The target is the YwpF-like protein from Bacillaceae.

Target sequence: MKSFRLISLQIVDEENVTDIEIKEGLIINKEDASGNWLIEVFVDEKFIPHFEEACEEQKDIVVQVVITKKENDPAAFKSKVCTIKRINGNASILLRGSLTKIKNDYPAMLLEYLLEQGFTGDDLLREFREKIVSRPKIVLPKKV

Starting minibinder: EKELNVEENGVKISLKGEAAIIFFIAMRRFRRFFLPDLGDFEDDEEFEFDEESVKKFLKSLSKPQLKLFLAFLKRYFSQ

The predicted pose of the binder on its target:
């Protein structure tokens, strides 16, 4: 059973990516048939509210993590928050999850949004280049 | 499937499965928060939790530090 240093953790939902500042983190591959991983982050207690509802309701959240080195590609986990342990002004938050596809593919969502707004040709290229940098919040309209 | 069986420094620890893993996590958080003067643990990008490392940790604790660790564990696992 191997454990790895967790460099960063972000909570991802349909509309937002929330960065959680971690003091230290661990990710542990249980290497069992279930494909489950344990993810633990040590954070300032001010971050507890970001995990509390998911823990109480045992609902799935998606977390995006960078493992071992800052420059590594992120991995996404569909997770449940197992416990929130308070340690003198800090918290150790334990999640159990499995690898999943990154749900929020911003470049693809942006392109789809701009095409649905009617942008074409040079206008599409200009808007895409600008918005891929500024990263405005987008919601794709539902169709039929 | 994972087991942790250690007797060292007057403390006996016997844990199985995920509880053993959570104990390793708790041990690491205790060390980070209560023994922060050990700055040389960031050498490894990947590491294993084993009984040898737990024995070495327990052996390194003074009596006051052991009492603090046991109090920490009681609080940690009661939450």
């Amino acid at each position: 059973m191997k454990s790895f240093r967790l460099i960063s953790l972000q909570i991802v939902d349909e509309e937002n990516v929330t960065d959680i500042e971690i003091k230290e983190g661990l990710i542990i591959n249980k290497e069992d048939a279930s494909g489950n991983w344990l993810i633990e982050v040590f954070v300032d207690e001010k971050f507890i509210p970001h995990f509390e509802e998911a823990c109480e309701e045992q609902k799935d959240i998606v977390v995006q993590v960078v493992i071992t080195k800052k420059e590594n590609d992120p991995a996404a986990f569909k997770s449940k928050v197992c416990t929130i342990k308070r340690i003198n002004g800090n918290a150790s938050i334990l999640l159990r999850g499995s690898l999943t596809k990154i749900k929020n593919d911003y470049p693809a969502m942006l392109l789809e949004y701009l095409l649905e707004q009617g942008f074409t040709g040079d206008d599409l290229l200009r808007e895409f280049r600008e918005k891929i940098v500024s990263r405005p919040k987008i919601v794709l309209p539902k169709k039929v | 499937e994972k087991e942790l069986n250690v007797e060292e420094n007057g403390v006996k620890i016997s844990l199985k499965g995920e509880a053993a893993i959570i104990f390793f996590i708790a041990m690491r958080r205790f060390r980070r928060f209560f023994l922060p003067d050990l700055g040389d643990f960031e050498d490894d990008e990947e590491f294993e939790f084993d009984e040898e490392s737990v024995k070495k940790f327990l052996k390194s604790l003074s009596k006051p530090q052991l009492k603090l660790f046991l109090a920490f564990l009681k609080r940690y696992f009661s939450q």

The structures and binding effects described here all come from computation, not from measurement.

Problem: Tell me if D44E with F47I compromises predicted binding.

Solution: No, predicted binding is about the same, and the starting design remains the parent. Binder loop residue 44 only grazes target Arg5, whether Asp or Glu. Ile47, also in a loop, trades Phe47's packing on target Ser3 for Arg5, while keeping Leu26 and the backbone hydrogen bonding to Ser3, which needs no aromatic ring.

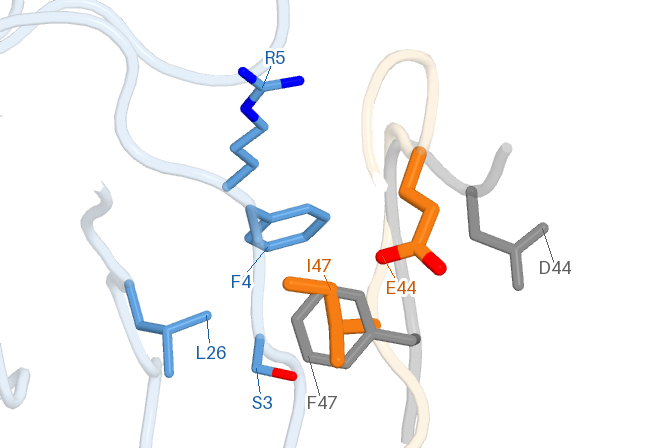
D44E and F47I near target Ser3, Phe4, Arg5 and Leu26, with old side chains gray, new ones orange and target residues blue. The close-ups each come from a single predicted structure, whose polar contacts are dashed; some don't hold up in repeat predictions, and the text doesn't count them.

Problem: Is R29E harmful or helpful to the modelled complex?

Solution: Very harmful, so it is dropped. Arg29, on the binder's first helix, forms salt bridges with target Glu24 and Glu40 and packs against Phe42. The mutant has no reliable docked structure, probably because it points a negative charge at an acidic patch.

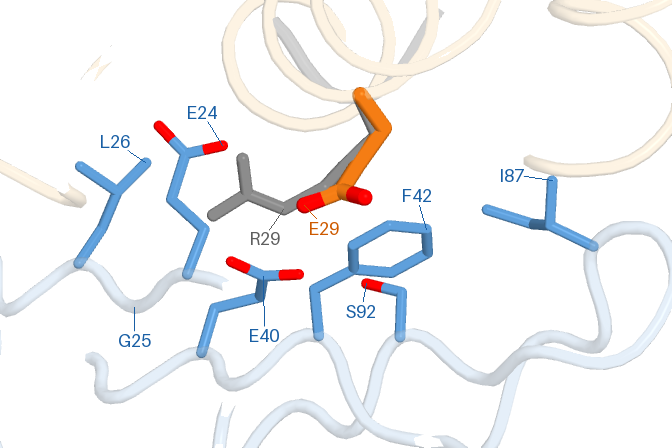
R29E overlaid on the parent's pose, near target Glu24, Glu40 and Phe42.

Problem: Hypothetically, would F34Q make this binder worse or better at binding the target?

Solution: Better, by prediction, and this mutant becomes the parent. Phe34, on the first helix, hardly reaches target Asn88, whereas Gln34 hydrogen-bonds to it. An amide plausibly suits this polar loop better than a ring does. The neighboring binder residue Phe33 also leaves target Asn88 and gains Glu24.

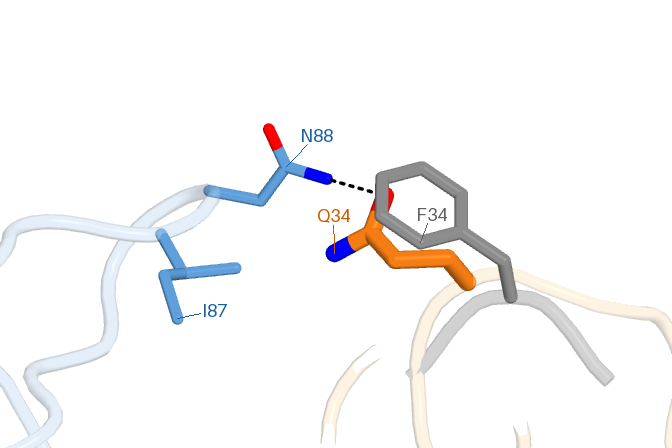
F34Q beside target Ile87 and Asn88.

Problem: Tell me if E45D with F47I weakens predicted binding.

Solution: No, predicted binding holds roughly level, and the parent stays. Binder loop residue Glu45 rests on target Thr68 and Lys69. The shorter Asp45 keeps Thr68 and adds a salt bridge and backbone hydrogen bonding with Arg5. Ile47 retains its backbone bonding to target Ser3 but loses packing on Ser3 and Leu26. Gains and losses may cancel.

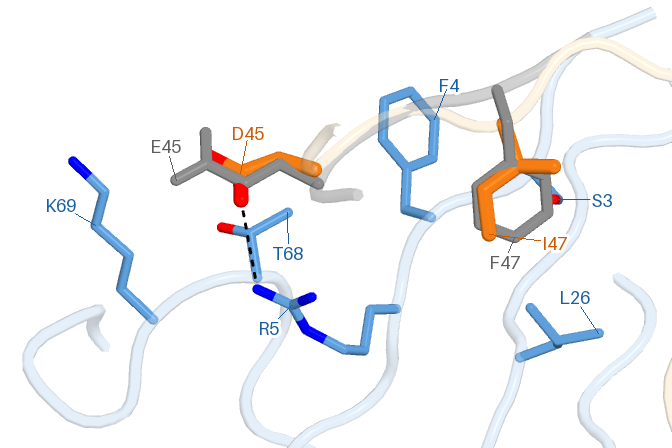
E45D and F47I near target Ser3, Arg5, Leu26, Thr68 and Lys69.

Problem: Is I25K with E46Y harmful or helpful to the modelled complex?

Solution: Very harmful: no dependable pose emerges, and neither edit is kept. Binder Ile25, on the first helix, packs against target Ile28 and Glu40. Binder Glu46, in the loop, lies on target Lys2 and Phe4 and pairs with Lys2's charge. Burying a lysine or losing that pairing could each be costly.

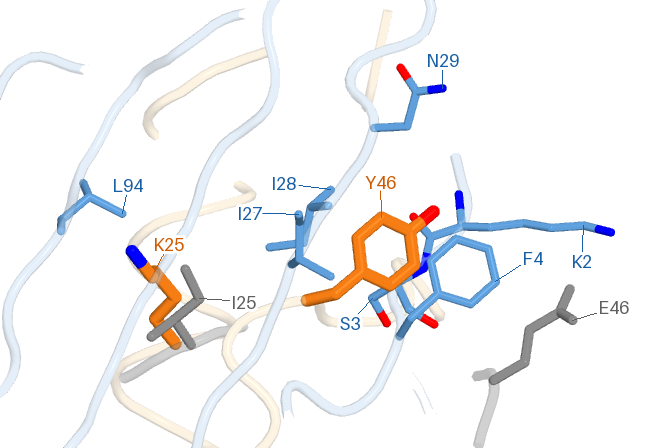
I25K and E46Y overlaid on the parent's pose, near target Lys2, Phe4 and Ile28.

Problem: Hypothetically, would R29N with Y76F make binding worse or better?

Solution: Far worse in the prediction, so both are discarded. Binder Asn29 finds target Ile87 and Ser92 but gives up arginine's salt bridges to Glu24 and Glu40. On the binder's third helix, Phe76 keeps Tyr76's hold on target Lys85 but loses Ile87. Given R29E, the missing positive charge is a likely cause, though Y76F may contribute.

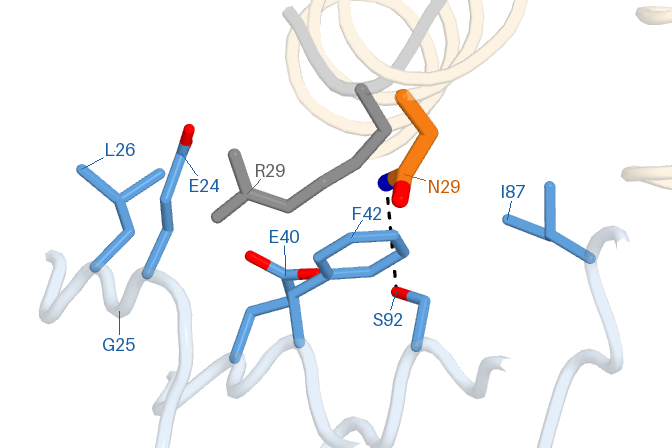
R29N among target Glu24, Glu40, Ile87 and Ser92.

Problem: Tell me if F47I alone compromises predicted binding.

Solution: No, predicted binding is intact, and the parent is unchanged. Binder Ile47 stops packing on target Ser3 and Leu26, but its backbone still bonds to Ser3, suggesting that the main chain matters most here. Binder Gln34 loses its bond to target Asn88 without evident cost, so that bond may not fully explain the benefit of F34Q.

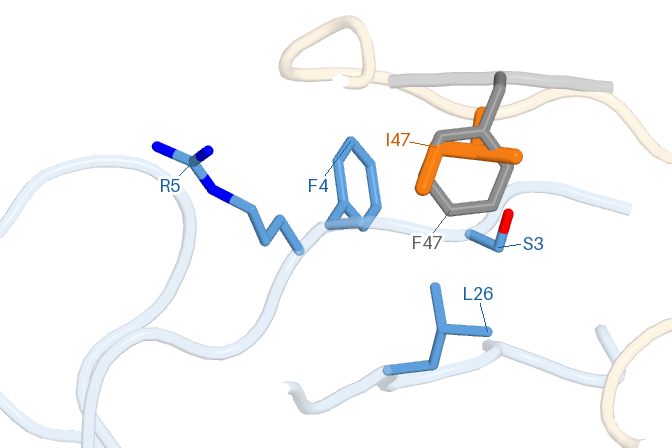
F47I near target Ser3, Phe4, Arg5 and Leu26.

Problem: Is R28F with Q79N harmful or helpful to the modelled complex?

Solution: Very harmful, and neither is retained. On the binder's first helix, Phe28 still packs on target Leu26 but cannot reproduce Arg28's salt bridge to Glu24. At the binder's C-terminus, Gln79 hydrogen-bonds with target Lys85 and the Arg86 backbone, while the shorter Asn79 only brushes Lys85. Binder Tyr76 also loses its backbone bond to Lys85. Either site could be responsible.

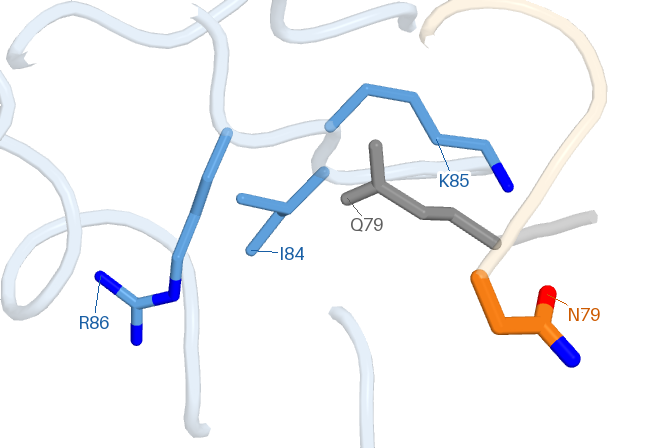
Q79N beside target Ile84, Lys85 and Arg86.

Problem: Hypothetically, would R29H with E45V make binding worse or better?

Solution: Worse, as modelled, so the parent stands. Binder His29 hydrogen-bonds to target Glu40 and packs on Phe42 and Ile87, but the salt bridges vanish. Binder Val45 keeps target Thr68 and loses Lys69. Short and mostly uncharged, histidine seems only a partial substitute for arginine, although its effect is not separated from valine's.

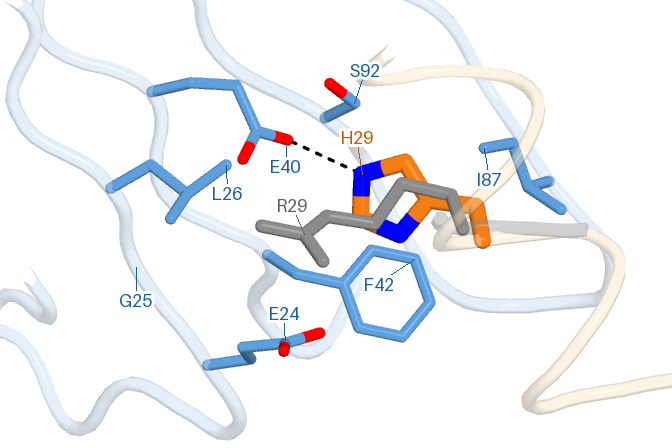
R29H among target Glu24, Glu40, Phe42 and Ile87.

Problem: Tell me if R32F with E48S compromises predicted binding.

Solution: No, predicted binding is essentially unchanged, and the edits are not adopted. On the binder's first helix, Phe32 exchanges Arg32's salt bridge with target Glu24 for packing on Glu24 and Phe42, which may compensate. Binder loop residue Glu48 only skims target Met1 and Lys2, so Ser48, with no lasting contact, forfeits little.

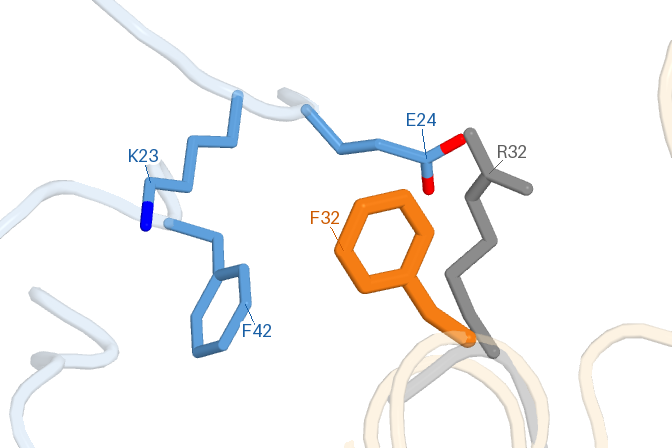
R32F near target Lys23, Glu24 and Phe42.

Problem: Is I22L with D44G harmful or helpful to the modelled complex?

Solution: Helpful, and this mutant is the new parent. The edited residues' own contacts do not explain it: Leu22, on the first helix, touches target Leu94 less than Ile22 does, and Gly44 loses a faint contact with Arg5. Glycine may let the binder's loop resettle, since its Asp40 gains a salt bridge to target Arg5, albeit close to the like-charged Glu24.

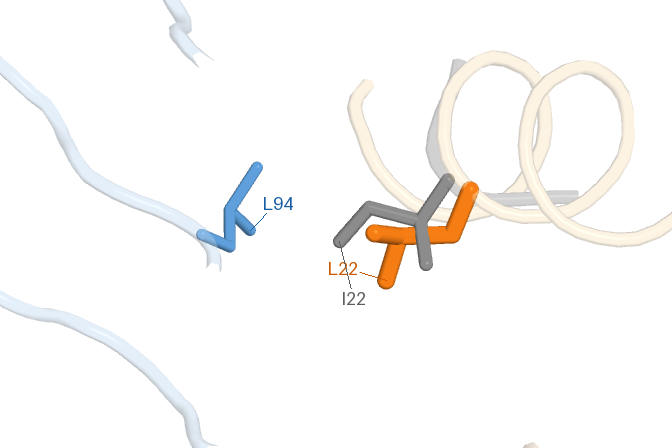
I22L beside target Leu94.

Problem: Hypothetically, would R75I make binding worse or better?

Solution: Far worse by prediction, so Arg75 stays. This third-helix residue has no persistent target contact, and Ile75 actually adds packing on target Ile87. Elsewhere, binder Phe33 loses target Lys23 and binder Asp40 loses target Arg5. These changes do not readily explain so large a drop; arginine may support the binder's own fold or charge balance.

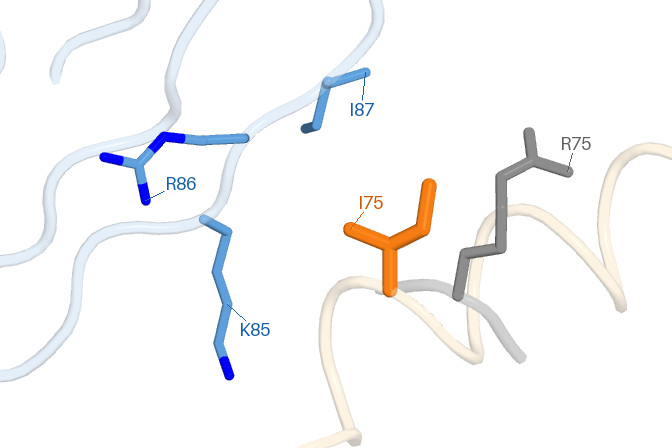
R75I near target Lys85, Arg86 and Ile87.

Problem: Tell me if E18D with D43G compromises predicted binding.

Solution: Yes, predicted binding suffers, and both are dropped. On the binder's first helix, Glu18 pairs with target Arg96, while the shorter Asp18 pairs with Lys30 instead. In the binder's loop, Gly43 loses Asp43's salt bridge to target Arg5, and Phe41's backbone bond to Arg5 also goes. Shorter reach or a loosened loop could account for it.

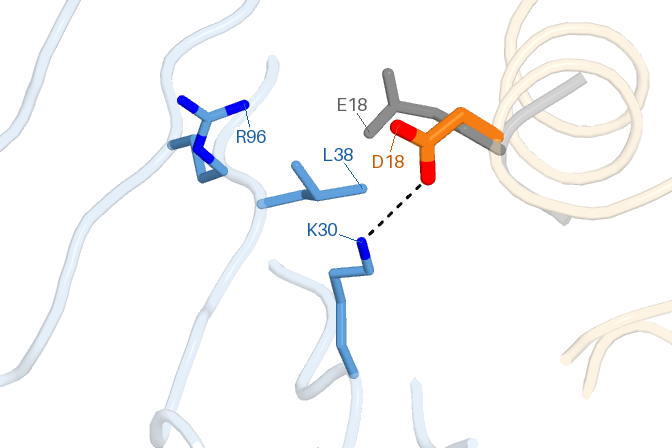
E18D near target Lys30, Leu38 and Arg96.

Problem: Is D43I with E46R harmful or helpful to the modelled complex?

Solution: Harmful, so the parent remains. Binder Ile43 cannot pair with target Arg5, and binder Asp40 and Phe41 let go of it too. Binder Arg46 keeps target Phe4 but loses Glu46's packing and salt bridge with Lys2. Both edits remove an acid facing a basic stretch of the target, the probable source of the loss.

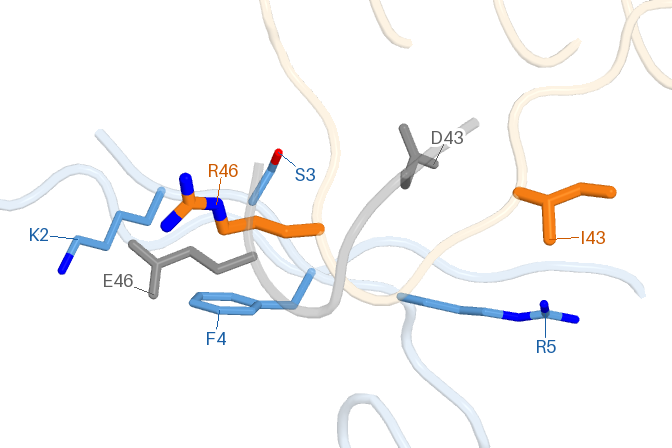
D43I and E46R along target Lys2, Ser3, Phe4 and Arg5.

Problem: Hypothetically, would I21Y with D40E make binding worse or better?

Solution: Worse in the model, and neither is kept. On the binder's first helix, the larger Tyr21 adds target Ile28 and Lys30 to Ile21's contacts with Met1 and Leu38. Binder Glu40 loses Asp40's salt bridge to target Arg5, and Phe41's backbone bond there disappears. The ring may crowd its site or the loop may slip; extra contacts do not guarantee improvement.

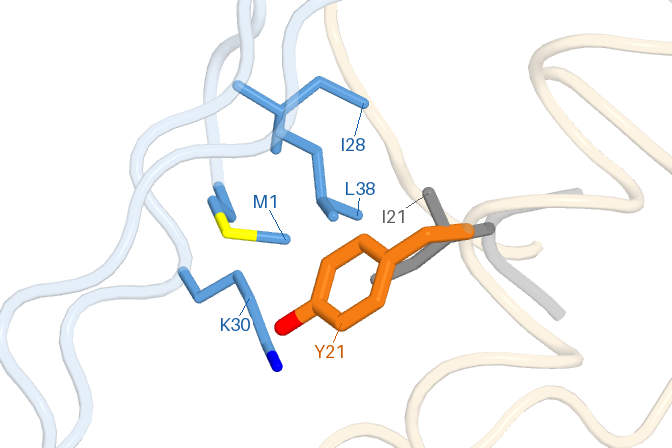
I21Y among target Met1, Ile28, Lys30 and Leu38.

Problem: Tell me if D37E with F47I compromises predicted binding.

Solution: It doesn't; it strengthens predicted binding, and this mutant becomes the parent. Binder loop residue 37 has no stable target contact as Asp or Glu. Ile47 keeps its contacts with target Ser3 and Phe4 and swaps Leu26 for Arg5. Binder Arg28 and Asp40 move away from like charges on target Arg5 and Glu24, respectively, though Asp40's salt bridge goes too. Less repulsion may help, but since F47I alone is neutral in an earlier parent, neither edit can take sole credit.

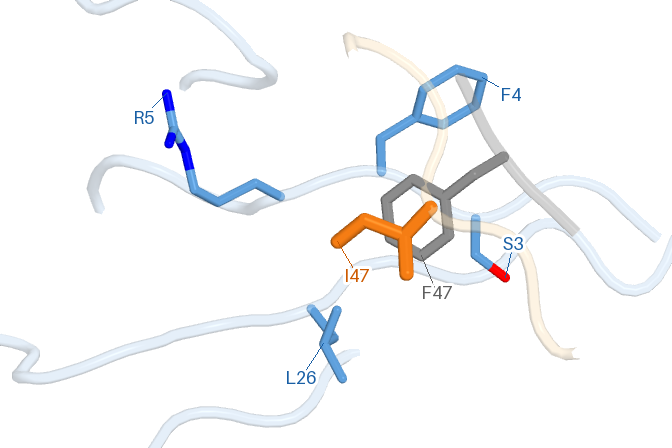
F47I beside target Ser3, Phe4, Arg5 and Leu26.

Problem: Is I25M with F72Y harmful or helpful to the modelled complex?

Solution: Very harmful: the mutant yields no trustworthy pose and is discarded. Binder Ile25 packs on target Glu40, and Phe72, on the third helix, rests on target Ile87. Methionine is longer and more flexible, and tyrosine adds a polar hydroxyl, so either might upset a snug fit.

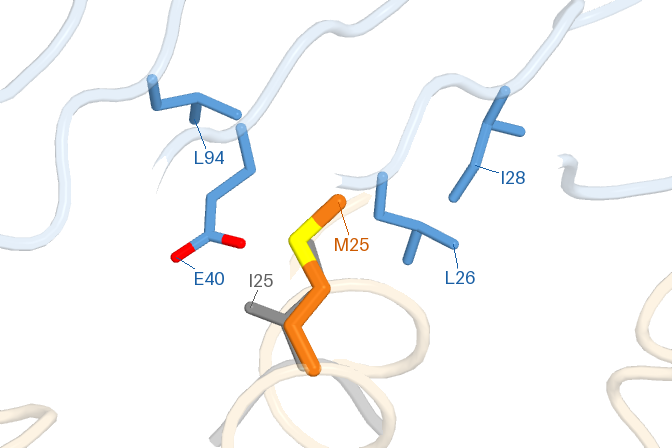
I25M overlaid on the parent's pose, near target Leu26, Ile28, Glu40 and Leu94.

The best design overall carries I22L, F34Q, D37E, D44G and F47I. It is predicted to bind far better than the starting design, with a confidently modelled interface.

Final sequence: EKELNVEENGVKISLKGEAAILFFIAMRRFRRFQLPELGDFEDGEEIEFDEESVKKFLKSLSKPQLKLFLAFLKRYFSQ

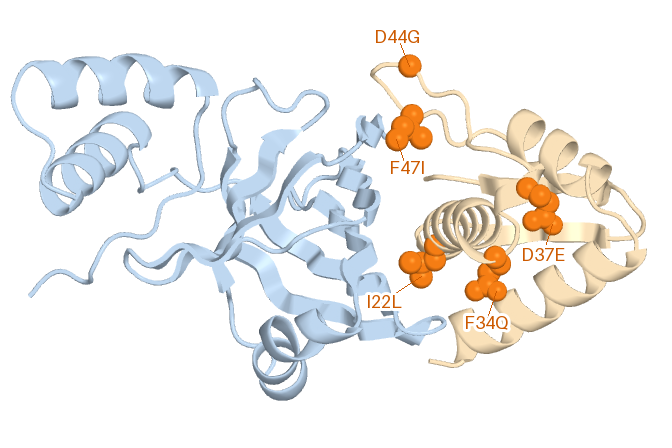
The final complex, with the target pale blue, the binder pale orange and side chains that differ from the start as orange spheres.

Against this target, the predictions favor a long, positive side chain at binder position 29, where arginine meets target Glu24 and Glu40. They favor acids opposite the target's basic residues: Glu18 facing Lys30 and Arg96, and Asp43 and Glu46 near Arg5 and Lys2. Binder Gln34 suits target Asn88, while Tyr76 and Gln79 hold the strand around target Lys85.

The favored packing uses binder Ile21 against target Met1 and Leu38, Ile25 against Glu40, Phe33 against Phe42, and Phe72 against Ile87. Position 47 accepts Phe or Ile, its backbone pairing with target Ser3, and position 32 appears to tolerate Arg or Phe.

The predictions argue most directly against an acid at binder position 29 and against replacing Arg75 with isoleucine. They also discourage stripping acids from positions 43 and 46, enlarging Ile21, altering Ile25, Arg28 or Phe72, and shortening Glu18 or Gln79, though that evidence comes only from paired edits.